# Sequence changes in a minibinder against an FHA domain-containing protein from Actinomycetota

The target was an FHA domain-containing protein from Actinomycetota, possibly a single domain of a longer protein. FHA domains are best known for recognizing phosphothreonine in partner proteins. The binder was a 65-residue minibinder, altered by one or two residues per round. Each variant was compared with the template, meaning the best design up to that point. All structures and binding effects described here were computed from models, and none has been tested by experiment.

Target sequence: MVIESPSLVHGRVFETGPIAVSFGRASDNSAVLDGDEYASSHHARVESQRDGVWLLDLGSTNGTWLNGARMDGRHRLRDGDLVRVGETELRFERG

Starting design: MRRIVMYTEETLSPEQRRLYRRFVRRVVARRRAERERRGEPPPATGAEDRGAAMSAFVSLLRALQ

Predicted starting complex, target first:
Amino acid sequence: MVIESPSLVHGRVFETGPIAVSFGRASDNSAVLDGDEYASSHHARVESQRDGVWLLDLGSTNGTWLNGARMDGRHRLRDGDLVRVGETELRFERG
Amino acid sequence: MRRIVMYTEETLSPEQRRLYRRFVRRVVARRRAERERRGEPPPATGAEDRGAAMSAFVSLLRALQ
């Protein structure tokens, strides 16, 4: 029986650069969450700025959650931060 | 390189998905019991508990590498 290594998990990678990375069910998002019933059409956005990388909630119905706490407005991301949009888990990595 | 890594059940291998399904039941049950002990209401949907389960599962898999 062949078992994949449990220590190697793949996620979909979105680089944070001059163009914002958007998350939502609508097809015009960078990350289209069309299988996530609890994500809004335009749910959240990650923007890279001179002073850091920022997470914004776009007025989502179910909220954007940072490290288990509902966030308001915009928050600067730190390496290893965990973000939840609907049922979708996001991890910010500095590399 | 700064990046966002997205994890969903669909990004898991078939074998990881089977492990995850057993794991998620444990995490959801634990979180429910903790809320009940603290007198907290259940969340409006299961999204919070399932998201926490995915986060914990991914963290566990990464630690085992």

The site was built largely from two target strands, residues 12–16 and 88–94, with loops around them. In the starting model, the first strand of the binder (residues 2–7) paired through its backbone with both: R2, I4 and M6 with target T16, F14 and R12, and R3, V5 and Y7 with target E93, R91 and E89. Binder I4 and M6 faced nonpolar target residues, including F14 and L90. The second binder helix added contacts with target Y38, E87, E89 and V9. Several target residues at this site were acidic, notably E87, E89 and E93.

## Round 1: I4D/L61S

Two changes were made together, I4D in the first strand and L61S near the end of the second helix. The pair ranked far lower than the starting design, which remained the template. I4 had packed against target F23, V46, L90 and F92, and L61 against target V9. Neither replacement settled into a reliable position in the model. A charged aspartate was probably ill suited to the nonpolar pocket around I4, although the pair does not show how much L61S contributed.

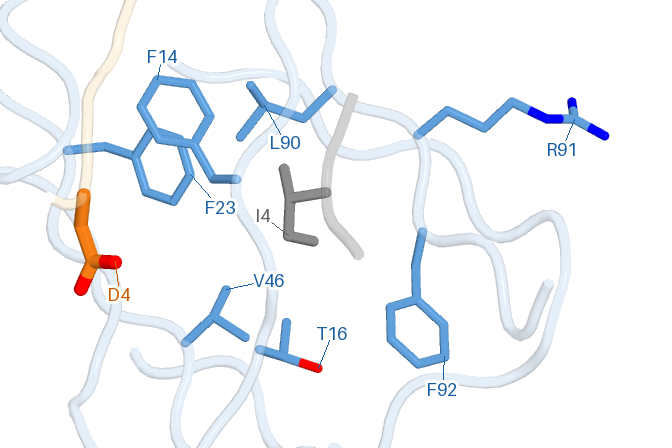
Close-up of I4D laid onto the earlier design's pose, with the old side chain in gray, the new one in orange and target residues including F14, F23, V46, L90 and F92 in blue. In every panel, a dashed line is a polar contact in that particular model; a bond that most other predictions lack is treated as absent in the text.

## Round 2: T11G

The change T11G fell in the loop before the first helix. Predicted binding was weaker, and the template was kept. The side chain of T11 had formed a hydrogen bond to the backbone of target H10. Glycine has no side chain to replace that bond, and its own placement was uncertain, so the lost polar contact may account for the lower rank.

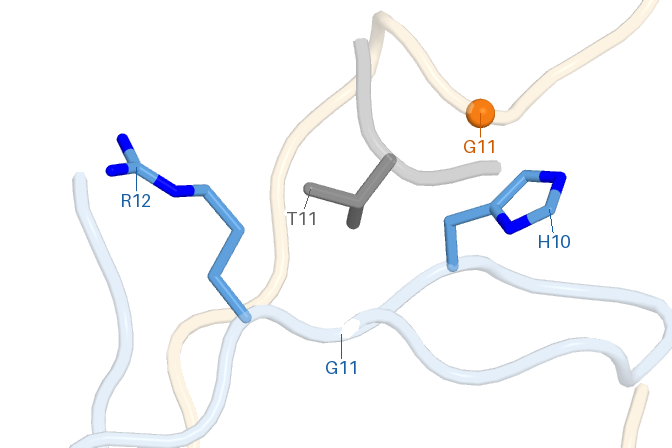
Close-up of T11G with target residues H10, G11 and R12.

## Round 3: R2S

R2S shortened a side chain at the start of the first strand. It ranked level with the template, which did not change. Both residues hydrogen bonded to target T16 through their backbones and packed against target F92. Serine gave up the contacts of arginine with target V53 and R94. Arginine had no salt bridge to the target here, which may be why its loss cost little.

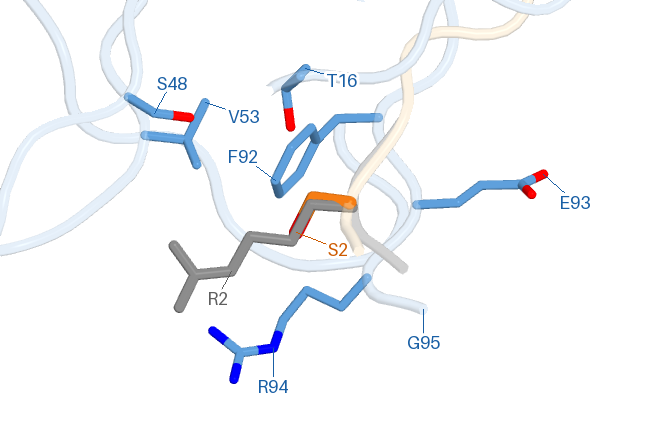
Close-up of R2S with target residues including T16, V53, F92 and R94.

## Round 4: E15A

The change E15A was made in the first helix. No clear difference in predicted binding followed, and the template stood. E15 had only grazed target E4, and alanine made no lasting contact. Since E15 and E4 are both acidic, there was probably little favorable interaction to lose.

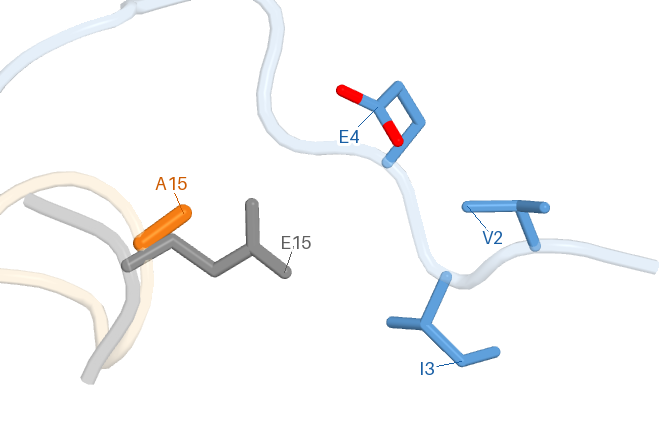
Close-up of E15A with target residues V2, I3 and E4.

## Round 5: L61R

L61R returned to the second-helix position changed in round 1, this time alone. It was expected to reduce affinity, so the template was retained. L61 had packed against target V9, whereas the position of R61 could not be modeled reliably. A charged side chain was likely a poor substitute for leucine beside the nonpolar valine.

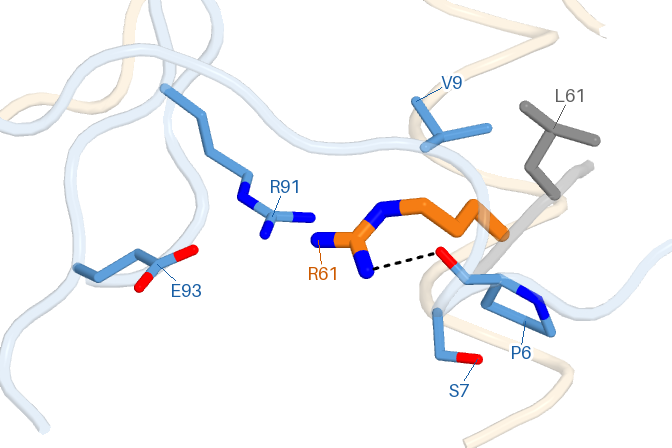
Close-up of L61R with target residues including S7, V9, R91 and E93.

## Round 6: T8N

T8N altered the loop directly after the first strand. The variant ranked far higher and became the new template. T8 had made only slight contact with target T88, while N8 both hydrogen bonded to it and packed against it. The longer, polar amide side chain plausibly suited this threonine better. Elsewhere, M6 gained contact with target F23, but T11 lost its hydrogen bond to H10 and M54 its contact with E89. Binder E9 and E10 now sat near target E87 and D34, which carry the same charge.

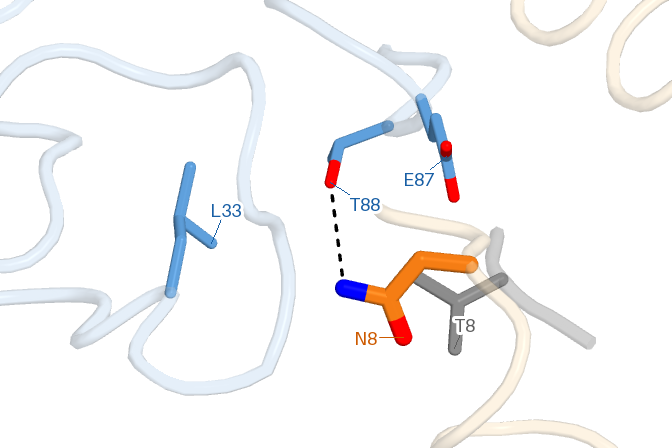
Close-up of T8N with target residues L33, E87 and T88.

## Round 7: R3E/Y7R

The changes R3E and Y7R were both in the first strand. Together they ranked far below the template, which was left as it was. R3 had formed a salt bridge with target E93, and Y7 had packed against target V9, H10, G11 and E89. Neither new side chain took up a dependable position. Loss of the broad aromatic surface of Y7 may have mattered, but this pair could not separate that from the charge reversal at position 3.

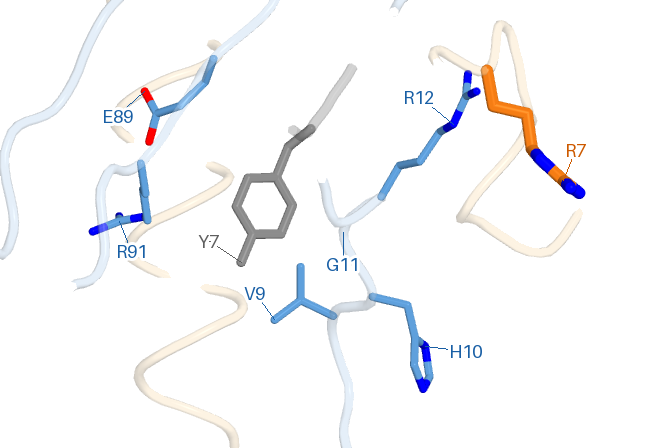
Close-up of Y7R laid onto the earlier design's pose, with target residues including V9, H10, G11 and E89.

## Round 8: I4L/Q65R

This round combined I4L in the first strand with Q65R at the C-terminus. Predicted binding was weaker, and the template was not replaced. L4 kept the backbone pairing with target F14 and the packing on F23, V46 and F92, but exchanged contact with L90 for contact with T16. Q65 had packed on target S7, while R65 made only faint contact with I3, E4 and S5. These shifts were small, and the contacts did not show which change was responsible.

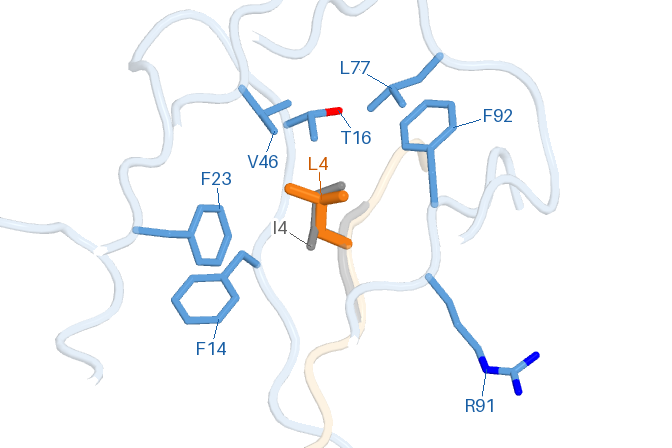
Close-up of I4L with target residues including F14, T16, F23, V46 and F92.

## Round 9: V5T

V5T put a polar residue in the middle of the first strand. It ranked about equal to the template, which carried on unchanged. The backbone pairing with target R91 and the contact with G11 were preserved, while packing on E93 was lost. Binder Q65 gained a contact with target L8. Valine and threonine are similar in size, which may explain the small effect.

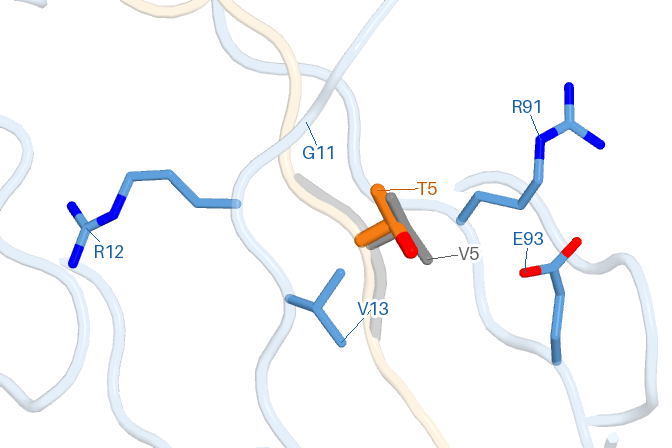
Close-up of V5T with target residues including G11, V13, R91 and E93.

## Round 10: G51D

G51D introduced a charged side chain into the second helix. It was expected to reduce affinity greatly, and the template was kept. G51 had lightly touched target R84, G86 and E87, and the model found no reliable position for D51. The added bulk where only glycine had been was probably unfavorable this close to the target.

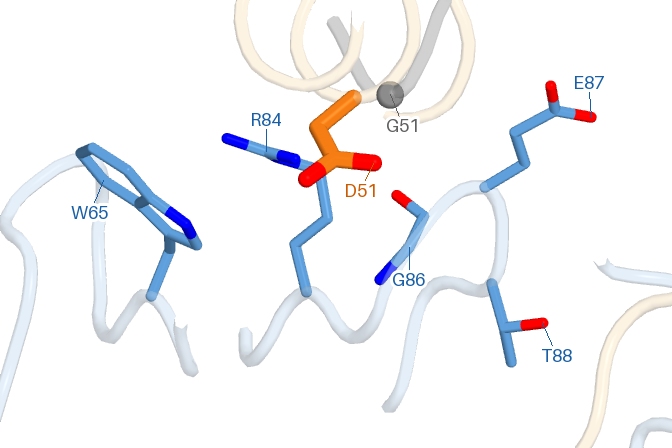
Close-up of G51D laid onto the earlier design's pose, with target residues including R84, G86 and E87.

## Round 11: Y7K

Y7K tested a second basic residue at position 7, now with no other change. The variant ranked far lower, leaving the template in place. The packing of Y7 against target V9, H10, G11 and E89 was not replaced by any dependable contact from K7. Although lysine could in principle attract E89, it lacks an aromatic ring to cover the neighboring residues, a likely reason for the drop.

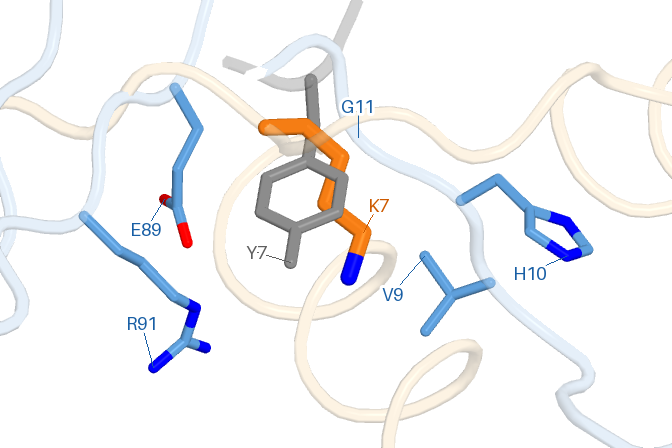
Close-up of Y7K laid onto the earlier design's pose, with target residues V9, H10, G11, E89 and R91.

## Round 12: R3E/M6V

R3E appeared again, this time paired with M6V. Predicted binding was stronger, and both changes were carried into the template. V6 kept the backbone pairing with target R12 and packed on F14, F23 and L90, but no longer reached R12, L33 or T88 with its side chain. E3 gave up the salt bridge with target E93, yet kept the backbone pairing there and touched V13 and G95. Nearby, R2 gained a salt bridge with target D79, an attraction that may have helped. The gain belongs to the pair, since neither change was tested alone.

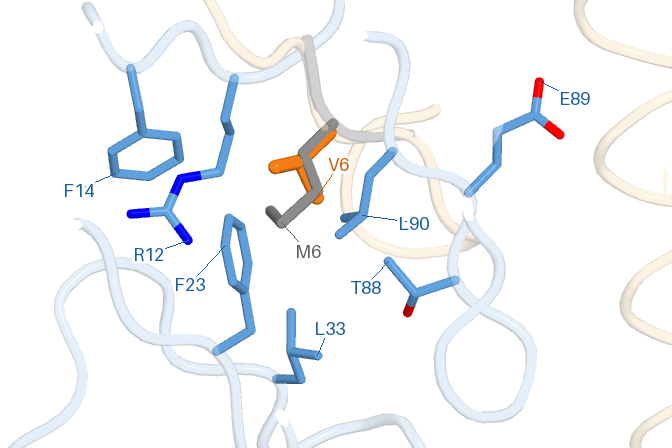
Close-up of M6V with target residues including F14, F23, L33, T88 and L90.

## Round 13: V5T/V6M

Here V5T was combined with V6M, which restored the original methionine. The pair ranked far lower, and the template remained. M6 recovered its contacts with target R12, L33 and T88, so more packing at this position did not bring a better rank. T5 lost contact with target V13, and the salt bridge from R2 to D79 disappeared. Loss of that charge pairing may have contributed. V5T had made little difference in the earlier template, but the backgrounds differed, so V6M cannot be blamed with certainty.

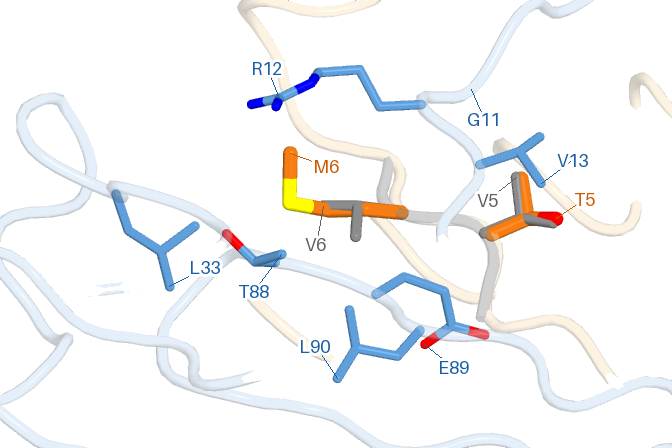
Close-up of V6M and V5T with target residues including G11, R12, V13, L33, T88 and L90.

## Round 14: R2N

R2N revisited the position of round 3 in the newer template. Predicted binding was weaker this time, and the change was not kept. N2 retained the backbone hydrogen bonds to target T16 and the packing on F92 and R94, and its side chain bonded to the backbone of G95. It could not keep the salt bridge of R2 with target D79. That bridge was absent when R2S proved neutral, which may explain why the two rounds differed.

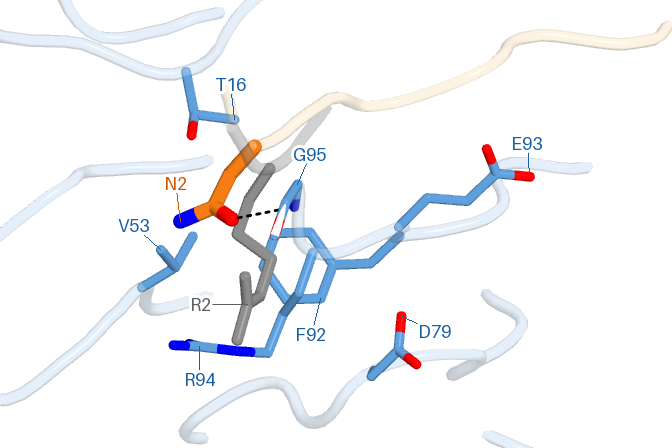
Close-up of R2N with target residues including T16, D79, F92, R94 and G95.

## Round 15: G46Q

G46Q enlarged a residue at the start of the second helix. The rank was essentially unchanged, and the template was retained. Both G46 and Q46 made only slight contact with target Y38. The longer polar side chain therefore added little at its own position, consistent with the flat result. Small contacts appeared elsewhere, from I4 to target T16 and from A47 to target N62.

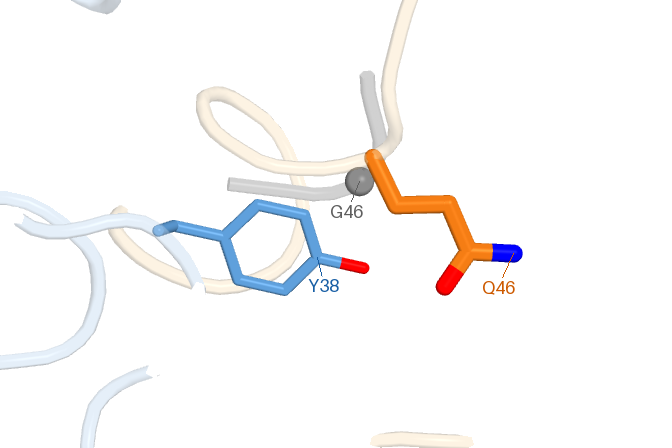
Close-up of G46Q with target residue Y38.

## Round 16: V5I/A47I

V5I and A47I enlarged two nonpolar side chains, one in the first strand and one in the second helix. The double variant ranked lower, so the template was unaltered. I5 added packing on target E93, and I47 added packing on target N62. Against this, the backbone of residue 47 lost its hydrogen bond to target R84, and R2 lost its salt bridge with D79. These polar losses may have outweighed the extra packing, but the round does not separate the two changes.

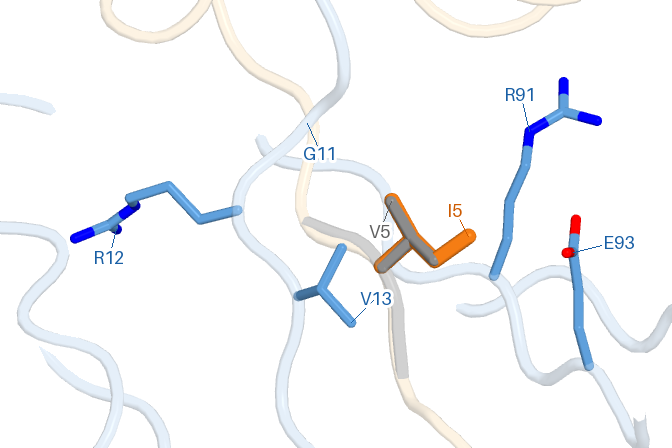
Close-up of V5I with target residues including G11, V13, R91 and E93.

## Round 17: E3R/E48K

E3R restored the original residue at position 3, and E48K reversed a charge in the second helix. Together they were expected to reduce affinity, and neither was adopted. R3 regained its salt bridge with target E93, but R2 lost the one with D79. E48 had brushed against target R84, while K48 made no lasting contact. Exchanging one salt bridge for another may have left no net benefit, although the share of each change is unknown.

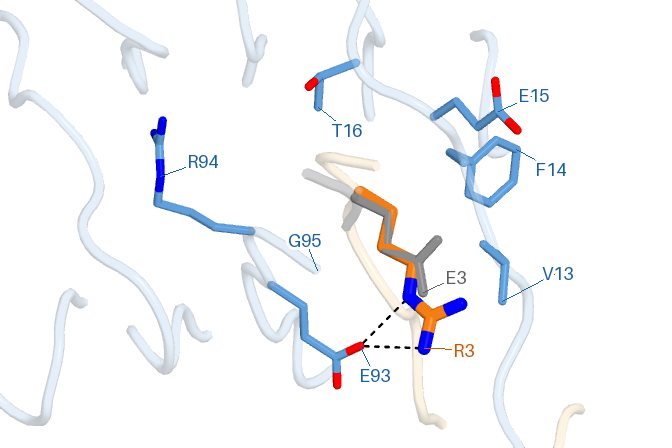
Close-up of E3R with target residues including V13, E15, E93 and G95.

## Round 18: Y7W

Y7W replaced one aromatic residue with a larger one. Predicted binding was much weaker, and the template kept its tyrosine. W7 still packed on target V9, G11, E89 and R91, and its side chain gained a hydrogen bond to the backbone of V9, though contact with H10 was lost. Elsewhere, R2 lost its salt bridge with D79. The contacts at position 7 do not readily explain so large a drop; the greater size of tryptophan may have disturbed the surrounding fit.

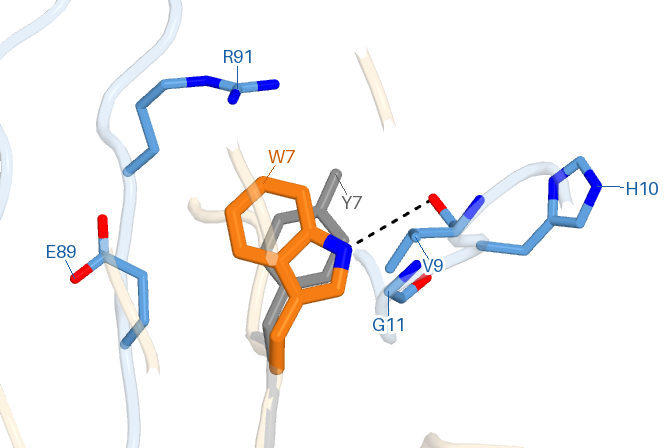
Close-up of Y7W with target residues V9, H10, G11, E89 and R91.

## Round 19: E9R

E9R reversed a charge in the loop after the first strand. The variant ranked higher and became the template. E9 had sat near target E87, an unfavorable pairing of like charges. R9 instead formed a salt bridge with E87, and its side chain hydrogen bonded to the backbone of target G35. Replacing repulsion with attraction is a plausible reason for the gain. Binder Y20 also gained a hydrogen bond to E87, while T45 lost its packing on target Y38.

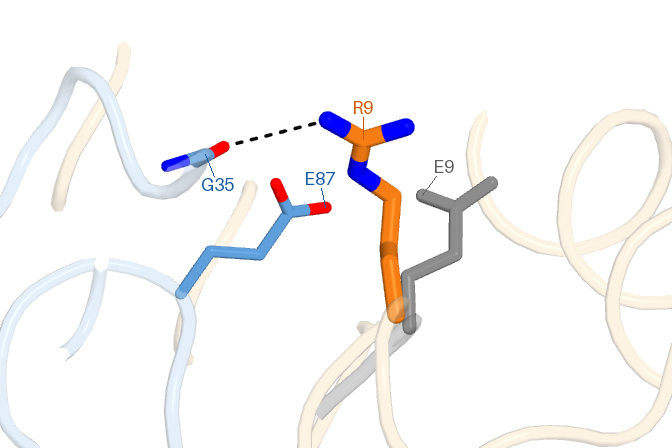
Close-up of E9R with target residues G35 and E87.

## Final design

The variant from round 19 was the best overall and ranked far above the starting design. It carried four changes: R3E, M6V, T8N and E9R.

Final design: MREIVVYNRETLSPEQRRLYRRFVRRVVARRRAERERRGEPPPATGAEDRGAAMSAFVSLLRALQ

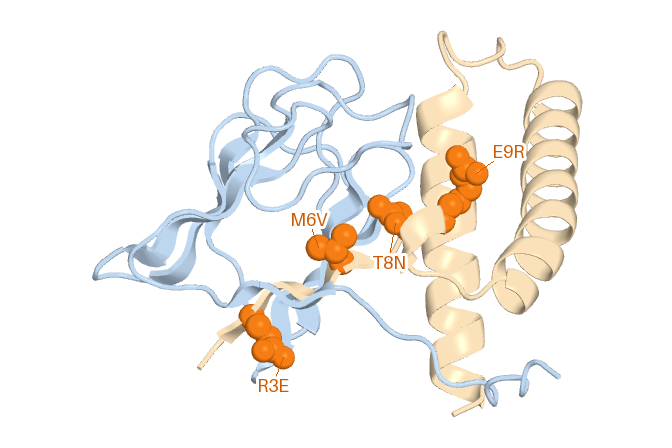
The whole final complex, with the target in pale blue, the binder in pale orange and the side chains that differ from the start shown as orange spheres.

## What this target wants from a binder

The predictions favored a binder strand that pairs with both target strands and has a side chain matched to each neighbor. Position 7 was the most demanding. Tyrosine was preferred there over lysine and tryptophan, each tested alone, and arginine also failed as part of a pair. Position 4 faced a nonpolar pocket around target F14, F23, V46 and F92, where isoleucine was retained; aspartate and leucine both ranked lower, but only in pairs.

At position 6, valine was favored together with glutamate at position 3, so the credit remains shared. Position 5 accepted threonine in one background, while its other changes were tested only in pairs. At position 2, arginine appeared useful once it could reach target D79, but dispensable before that.

The loop after the strand gave the clearest single-change gains: asparagine at position 8, next to target T88, and arginine at position 9, next to target E87. On the helices, the predictions favored leucine over arginine at position 61, beside target V9, and glycine over aspartate at position 51. Positions 15 and 46 tolerated the changes tried. Glycine at position 11 ranked lower in the starting background, though the hydrogen bond lost there was also missing from the better T8N model.

Overall, the predictions advised against placing charge in the nonpolar contacts, acidic residues beside target E87, or bulk where the fit was already close. They also showed that more contacts at one position did not guarantee a better rank.